# Designing a minibinder against a lipocalin-like domain

The target, a lipocalin-like domain-containing protein from Pseudomonadota: MTMPDRAALLGTWKMVSWQREVLATGERTDALGPEPVGYITYGADGRCSVIVVKRDRPPPTTLPPTEEERVRLFDSMLAYAGTYTVDEEKVVHHVDASWNQTWTGTDQVRFYQLEGDKLMLRSAPAKDPHTGELGFHLVQFERV

The starting design, a helical minibinder of 92 residues: HHETPQQRLVRAFLRYVEHVLDTRPLSPRSREALEDVREFLEQLAGHGRSNAVVIVVLLYAREQVQEYVEEGDIPPEVLAMIRYLIKELRRQ

Folding the sequences together gives this model.
């Protein structure tokens, strides 16, 4: 099959799912609820950006939002921008701006599979902080 | 009861990693990196997974140990086995 390169990743991809996959069993559960709303863009200028929100994400009831609403709104999304590098095995997002400051300055390694207009990204394996089980974040996209 | 070719390769590598952990004086950081690799391999050996998943784990394992192999702390055979397994799994 065709090996993807930087040119094949260029453009905007609509998120279809974001799941956690258990390494041992392959069992998948939604990481940000079902059918998240989001996009990733890989630019020809070498920059990338991603934003995703939970589908069930009610707007705040007040302006400004309550403290509890701010926590809920923060916890129900992910957003960052940076530069990216690509080789035949992975794309690395070099994050320089993020919704969560703990991500700023990090390198987010994503192992990719490209098949026509479908893109799948798999994170590095890591332990789930709640269950202790090793797994991946698995994000599936379709080209816009 | 059949062990797949993939599981045989993973178990062979697991046995080598266990040998290194048991016999080599490793710095704490090198030991931690190899312990993580051992845990990855144990889970893969116990549960057959797609070659794509196993390759992702091996690519990550390579990144985790690369520095310590270059420093001479982890034996270079660890990287050689990772590269070999990735190559073999891609052939299948």
């Amino acid at each position: 099959m065709t090996m993807p390169d930087r040119a094949a990743l260029l453009g905007t991809w609509k998120m279809v799912s974001w799941q956690r996959e258990v390494l041992a069993t392959g069992e998948r559960t939604d990481a940000l609820g079902p059918e998240p709303v989001g996009y990733i863009t890989y630019g020809a200028d070498g920059r990338c950006s991603v934003i995703v929100v939970k589908r069930d994400r009610p707007p705040p009831t007040t302006l400004p939002p309550t403290e509890e609403e701010r926590v809920r709104l923060f916890d129900s999304m992910l957003a960052y921008a940076g530069t990216y590098t690509v080789d035949e095995e992975k794309v690395v997002h070099h994050v320089d701006a993020s919704w969560n400051q703990t991500w700023t300055g990090t390198d987010q390694v994503r192992f990719y599979q490209l098949e026509g207009d479908k893109l799948m990204l798999r994170s590095a394996p890591a332990k789930d902080p709640h269950t202790g089980e090793l797994g991946f974040h698995l994000v599936q996209f379709e080209r816009v | 009861h059949h062990e797949t070719p993939q599981q045989r390769l993973v178990r062979a590598f697991l046995r080598y990693v266990e040998h290194v952990l048991d016999t080599r004086p490793l710095s704490p950081r090198s030991r931690e990196a190899l312990e993580d690799v051992r845990e990855f391999l144990e889970q893969l050996a116990g549960h057959g997974r797609s070659n794509a998943v196993v390759i992702v784990v091996l690519l990550y394992a390579r990144e985790q140990v690369q520095e310590y192999v270059e420093e001479g702390d982890i034996p270079p055979e660890v990287l050689a086995m990772i590269r070999y397994l990735i190559k073999e799994l891609r052939r299948q």

The site combines strands and loops of the target. Leu23, Phe111, Pro125, Leu134 and Phe136 offer a nonpolar surface, with charged Glu21, Glu89, Lys90, Arg122 and Lys127 around it. The binder meets it mainly through helices 2 and 3 and the loop between them. All structures and changes in binding described here are computed, not measured.

Each mutant is made from the best design so far and compared with it. Replacements are always in the binder.

## L59Q

The binder's Leu59, on helix 3, packs against the target's Glu89 and Phe111. Replacing it with glutamine is predicted to be harmful. Gln59 keeps both neighbors, but a polar amide is probably a poorer partner for an aromatic ring. The binder's Tyr60 gains contact with Phe111, while its Val56 and Val57 lose the target's Phe136.

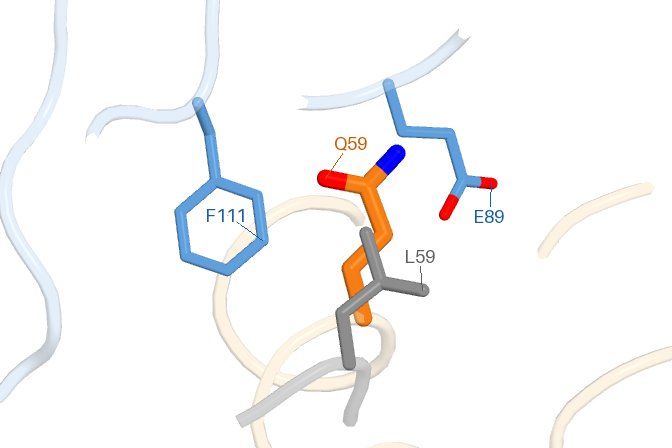
L59Q beside the target's Glu89 and Phe111, with the old side chain gray, the new one orange and target residues blue. Throughout, dashed lines are the polar contacts of just the one model drawn; some don't hold up in repeat predictions, and the text doesn't count them.

## A52Y

Ala52, on binder helix 3, only grazes the target's Gln113. Tyrosine here is predicted to be beneficial, and this mutant becomes the best design so far. The ring packs against Gln113, apparently covering surface that a methyl group leaves open.

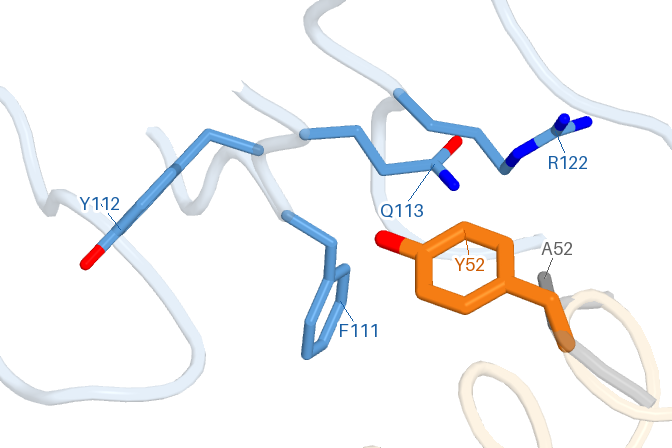
A52Y with the target's Phe111, Tyr112, Gln113 and Arg122.

## E39D/Q43E/Y60M/E63H

On binder helix 2, Glu39 forms a salt bridge with the target's Lys127 and rests on Leu134, while Gln43 touches Ala24 and Leu134. On helix 3, Tyr60 covers the target's Ala124 and Pro125, and Glu63 brushes Lys90. Together, the replacements are predicted to be strongly deleterious.

The shorter Asp39 loses the salt bridge, and Glu43 puts a charge against the target's Leu23 and Leu134. Met60 adds contact with Phe111, and His63 with Val109. Charge on a nonpolar patch may be costly, but no single replacement can be blamed.

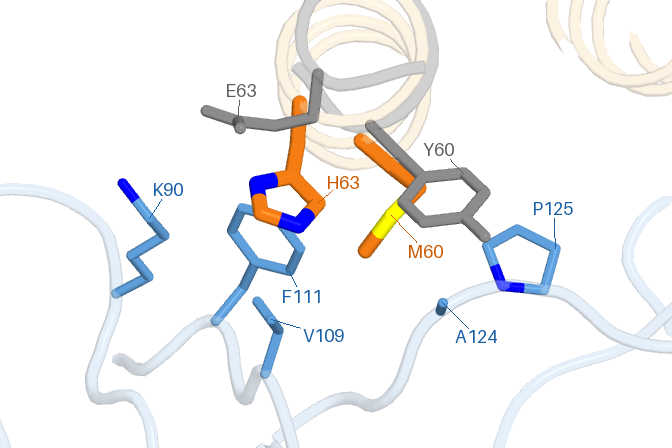
Y60M and E63H with the target's Lys90, Val109, Phe111, Ala124 and Pro125.

## E39Q/F40A/L44I/L59D

Besides Glu39 and Leu59, this mutant changes two residues of binder helix 2: Phe40, which lies on the target's Pro125 and Leu134, and Leu44, which lies on Leu23. The set is predicted to be very harmful.

Gln39 and Ala40 hardly reach the target, whereas Ile44 keeps Leu23. New salt bridges join the binder's Asp59 to Lys90 and its Asp36 to Lys127. They may not repay the lost packing and the carboxylate now sitting against the target's Phe111.

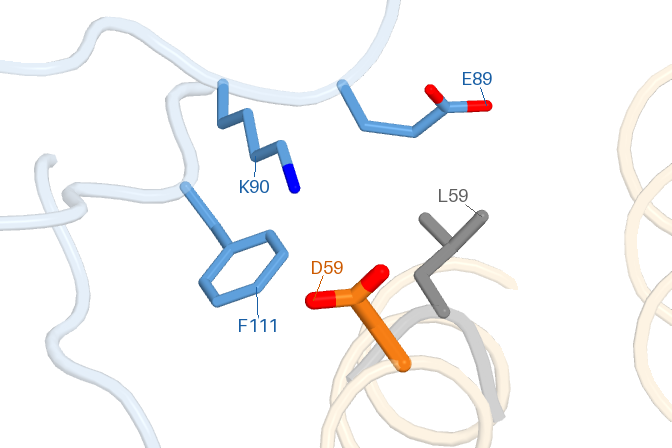
L59D with the target's Glu89, Lys90 and Phe111.

## E39A/F40M/L44Y/Y52L

These replacements remove the binder's Glu39 from Lys127, Phe40 from Pro125 and Leu134, Leu44 from Leu23, and Tyr52 from Gln113. The result is predicted to be severely deleterious. The model cannot place the binder with confidence, so there are no reliable contacts to explain the loss.

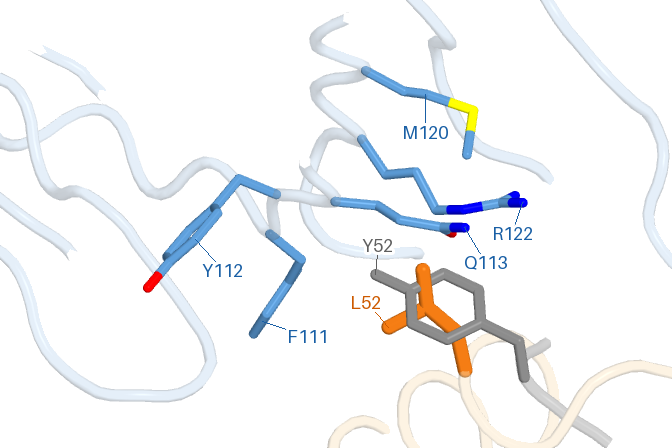
Y52L with the target's Phe111, Tyr112, Gln113, Met120 and Arg122.

## F40Q/R49Q/V56M/Y60F

The binder's loop residue Arg49 pairs with the target's Glu21 and hydrogen-bonds to the backbone of Val22 and Leu23. Its Val56 sits on Phe111 and Phe136, while Phe40 and Tyr60 share Pro125. Replacing all four is predicted to be harmful.

Gln49 keeps only the Leu23 backbone bond, and Gln40 loses Pro125. Met56 extends to the target's Arg122 and Pro125, and Phe60 packs as tyrosine did. Losing the Glu21 salt bridge is one plausible cause, untested on its own.

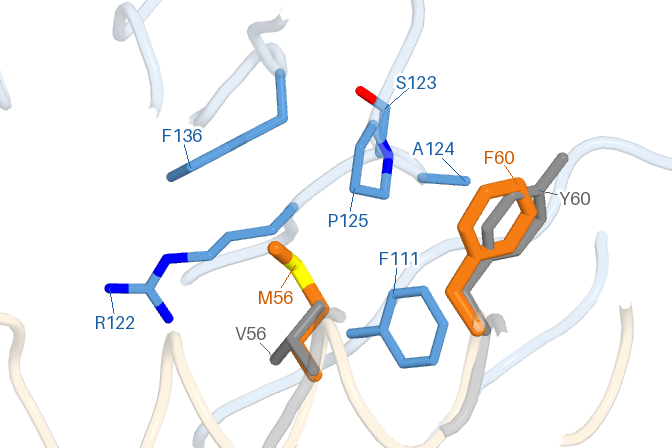
V56M and Y60F with the target's Phe111, Arg122, Ala124, Pro125 and Phe136.

## E39W

Here the binder's Glu39, the partner of the target's Lys127 and Leu134, changes alone. Tryptophan is predicted to be highly deleterious. It packs against both residues but cannot form the salt bridge. Its bulk may fit poorly at this charged edge, a cost that this mutant cannot separate from the loss of charge.

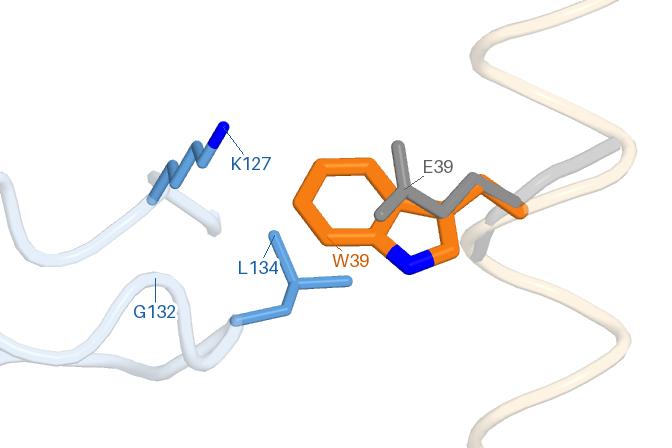
E39W with the target's Lys127, Gly132 and Leu134.

## E63P

The binder's Glu63 has only marginal contact with the target's Lys90. Proline in its place is predicted to be harmful. Pro63 makes no persistent contact and, lacking a backbone NH, probably disturbs helix 3, which carries much of the interface.

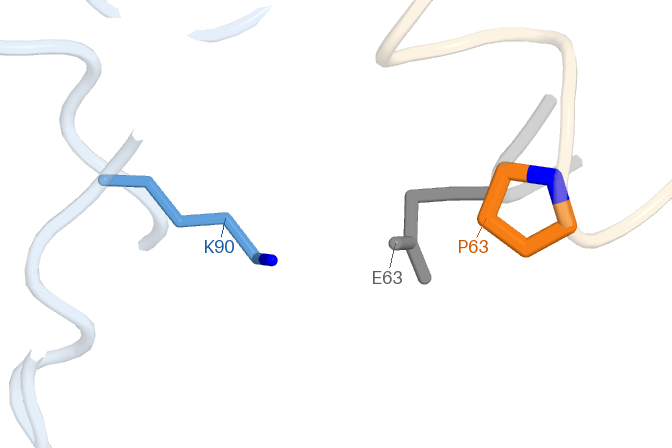
E63P near the target's Lys90.

## Y52W/Y60V

The binder's Tyr52 rests on the target's Gln113, and Tyr60 on Ala124 and Pro125. This pair of replacements is predicted to be helpful, and both are carried forward.

Trp52 spreads across the target's Phe111, Tyr112, Gln113, Met120, Arg122 and Leu138. The smaller Val60 keeps the old contacts and adds Phe111. The indole's broad coverage of the strands is an attractive explanation, although the two replacements are not tested apart.

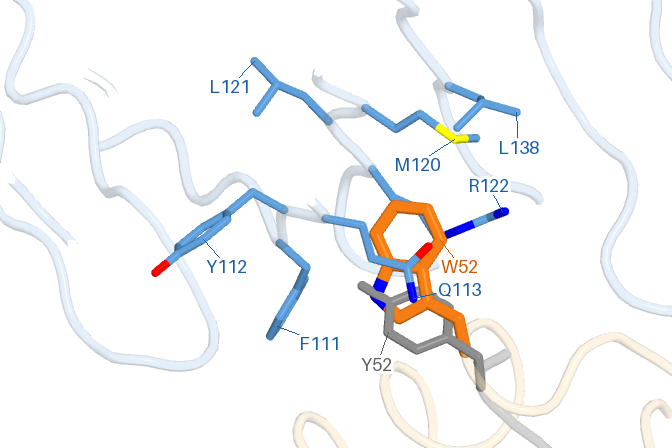
Y52W with the target's Phe111, Tyr112, Gln113, Met120, Arg122 and Leu138.

## L59K

The binder's Leu59 still lies against the target's Glu89 and Phe111. A lysine is predicted to be deleterious, even though it keeps both contacts and forms a salt bridge with Glu89. Taken with L59Q, this suggests that nonpolar packing on Phe111 matters more here than a polar partner for Glu89.

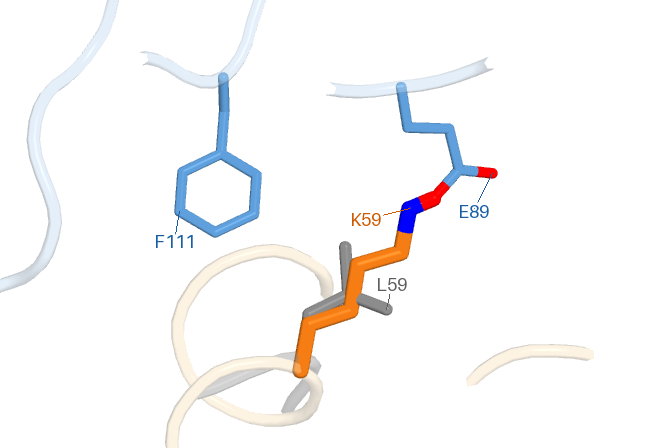
L59K with the target's Glu89 and Phe111.

## V57M

Val57, on binder helix 3, touches the target's Phe136. Lengthening it to methionine is predicted to be very harmful. Met57 reaches Leu23 and Pro125 as well, while the binder's Arg49 loses its bond to the Val22 backbone. The longer chain probably crowds a space that valine already fills.

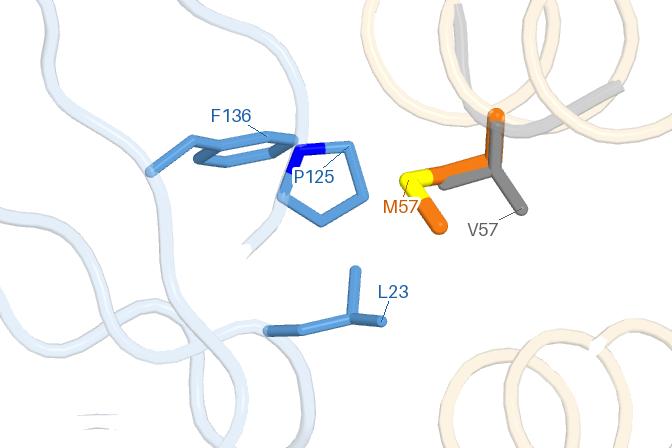
V57M with the target's Leu23, Pro125 and Phe136.

## F13L/S50P/V56H/E63H

The binder's Val56 packs on the target's Phe111 and Arg122. Phe13 in helix 1, Ser50 in the loop and Glu63 have no lasting target contact. The combination is predicted to be beneficial and becomes the best design so far.

His56 packs on Phe111, Arg122 and Phe136, and hydrogen-bonds to Arg122 and the backbone of the target's Ser123. His63 settles against Lys90 and Val109, while Leu13 and Pro50 stay off the target. An imidazole can both pack and hydrogen-bond, which may suit this mixed surface, but the credit belongs to the set.

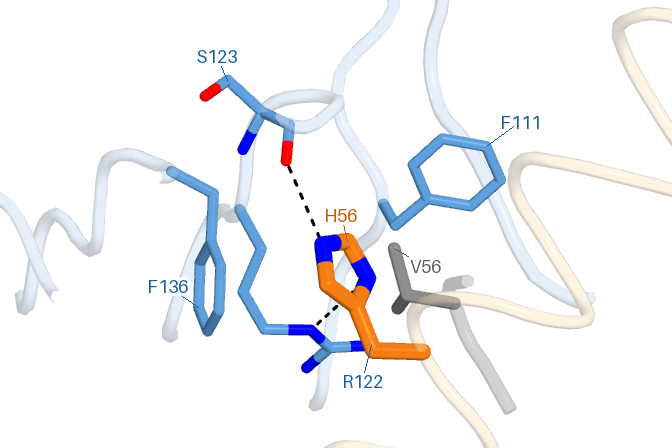
V56H with the target's Phe111, Arg122, Ser123 and Phe136.

## E39D/F40S

The binder's Glu39 still pairs with the target's Lys127, and Phe40 covers Pro125 and Leu134. Shrinking both is predicted to be neutral, and the mutant is not kept. Asp39 and Ser40 only skim the target, and the binder's Gln43 loses Leu134. The salt bridge thus seems dispensable in this design, perhaps because helix 3 now carries more of the interface. It also hints that bulk contributed to the E39W result.

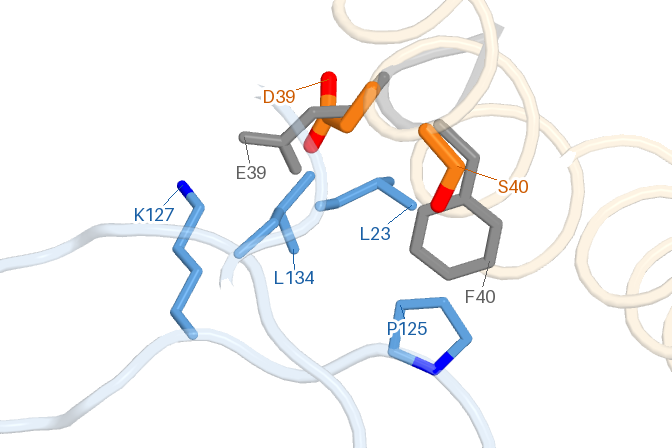
F40S and E39D with the target's Leu23, Pro125, Lys127 and Leu134.

## F40S

This mutant removes only the binder's Phe40 ring from the target's Pro125 and Leu134. The replacement is predicted to be harmless but brings no gain, so phenylalanine stays. Ser40 again makes only faint contact, suggesting that the ring adds little at this stage.

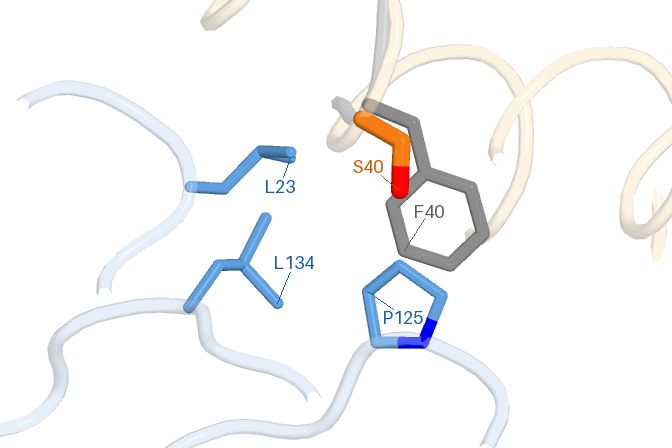
F40S with the target's Leu23, Pro125 and Leu134.

## H56L/H63L

The binder's His56 packs on the strands and bonds to the target's Arg122 and Ser123, while His63 touches Lys90 and Val109. Leucine at both positions is predicted to be deleterious. Leu56 keeps the packing without the hydrogen bonds, and Leu63 loses Lys90. This supports a role for the polar bonds of His56, though position 63 may contribute too.

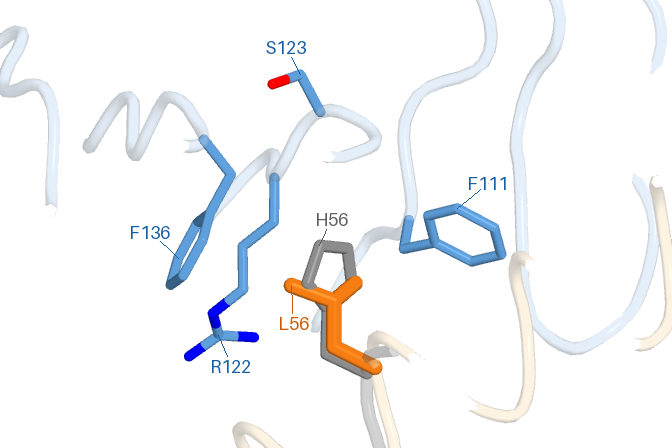
H56L with the target's Phe111, Arg122, Ser123 and Phe136.

## F40M/Q43Y/H47R/R62Q

The binder's Phe40 lies on the target's Pro125 and Leu134, Gln43 on Leu23 and Leu134, and loop residue His47 on Ala24. Arg62, on helix 3, forms a salt bridge with Glu89. Changing them together is predicted to be harmful.

Met40 trades Leu134 for Leu23, and Tyr43 adds Ala24, which Arg47 scarcely reaches. Gln62 lets go of the target. The lost salt bridge and looser loop contact are possible causes.

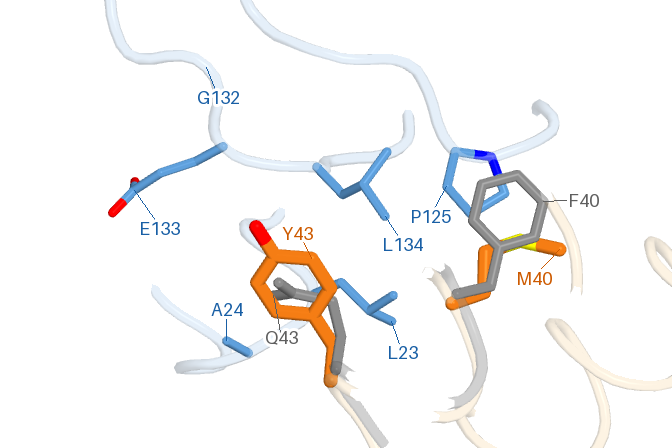
Q43Y and F40M with the target's Leu23, Ala24, Pro125 and Leu134.

## P25N

Pro25 sits in a binder loop with no stable target contact. Asparagine is predicted to be neutral and is not adopted. It also stays clear of the target, which probably explains the indifference.

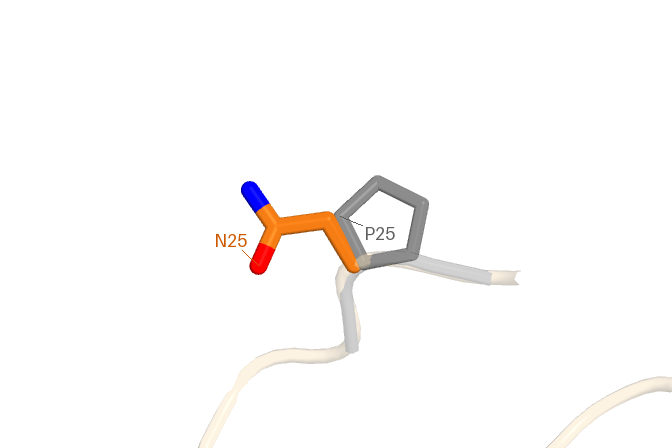
P25N, with no target residue near enough to be drawn.

## V53Y

Val53, on binder helix 3, packs against the target's Phe136. Tyrosine is predicted to be strongly deleterious. Tyr53 adds packing and hydrogen bonds with Glu21 and Leu23, but the binder's Leu44, His47 and Trp52 lose Leu23, Ala24 and Phe136, respectively. The ring seems to wedge its neighbors away from the target.

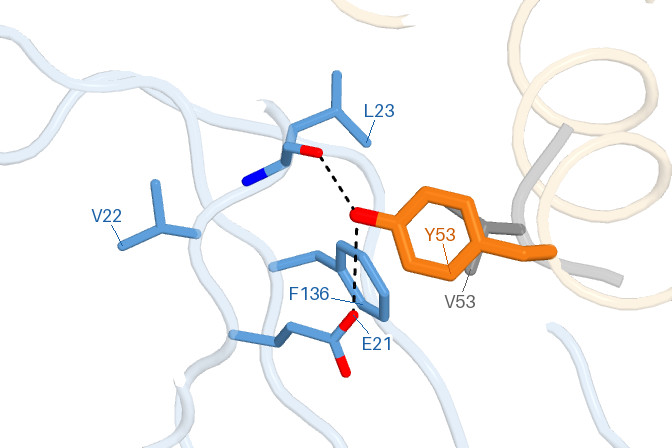
V53Y with the target's Glu21, Val22, Leu23 and Phe136.

## The final design

The overall best carries F13L/S50P/A52W/V56H/Y60V/E63H. It is predicted to bind far better than the starting design, with a confidently modelled interface.

Its sequence: HHETPQQRLVRALLRYVEHVLDTRPLSPRSREALEDVREFLEQLAGHGRPNWVVIHVLLVARHQVQEYVEEGDIPPEVLAMIRYLIKELRRQ

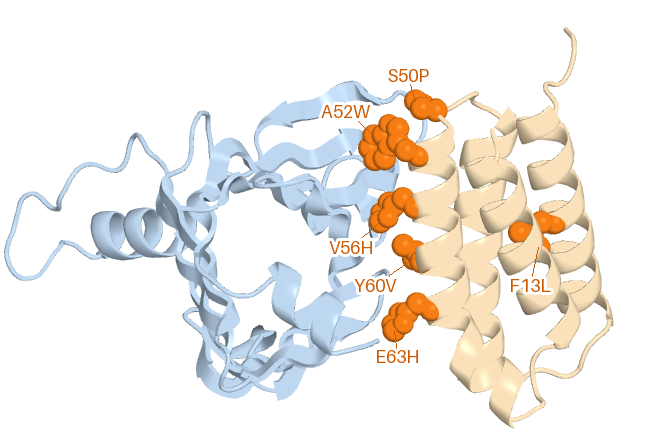
The final complex, with the target pale blue, the binder pale orange and side chains that differ from the start as orange spheres.

## What this target wants

The predictions favor an interface carried by binder helix 3. Position 52 suits a large aromatic, with tryptophan lying on the target's Arg122, Phe136 and Leu138. Positions 53 and 57 suit compact valines, against Phe136 and Leu23, and position 59 suits nonpolar leucine against Phe111. Histidine at 56, bonding to Arg122 and Ser123, valine at 60 and histidine at 63 are also favored, though only as parts of combinations.

At the edges, the best design keeps Leu44 on the target's Leu23, Arg49 paired with Glu21, and Arg62 and Arg90 paired with Glu89, none of them tested alone. Binder positions 39 and 40 tolerate smaller side chains once the other replacements are in place.

The predictions argue against larger residues at 53 and 57, polar or charged ones at 59, tryptophan at 39 and proline at 63. Several of these add contacts and are still predicted to weaken binding, so a new contact needs weighing against the fit it disturbs.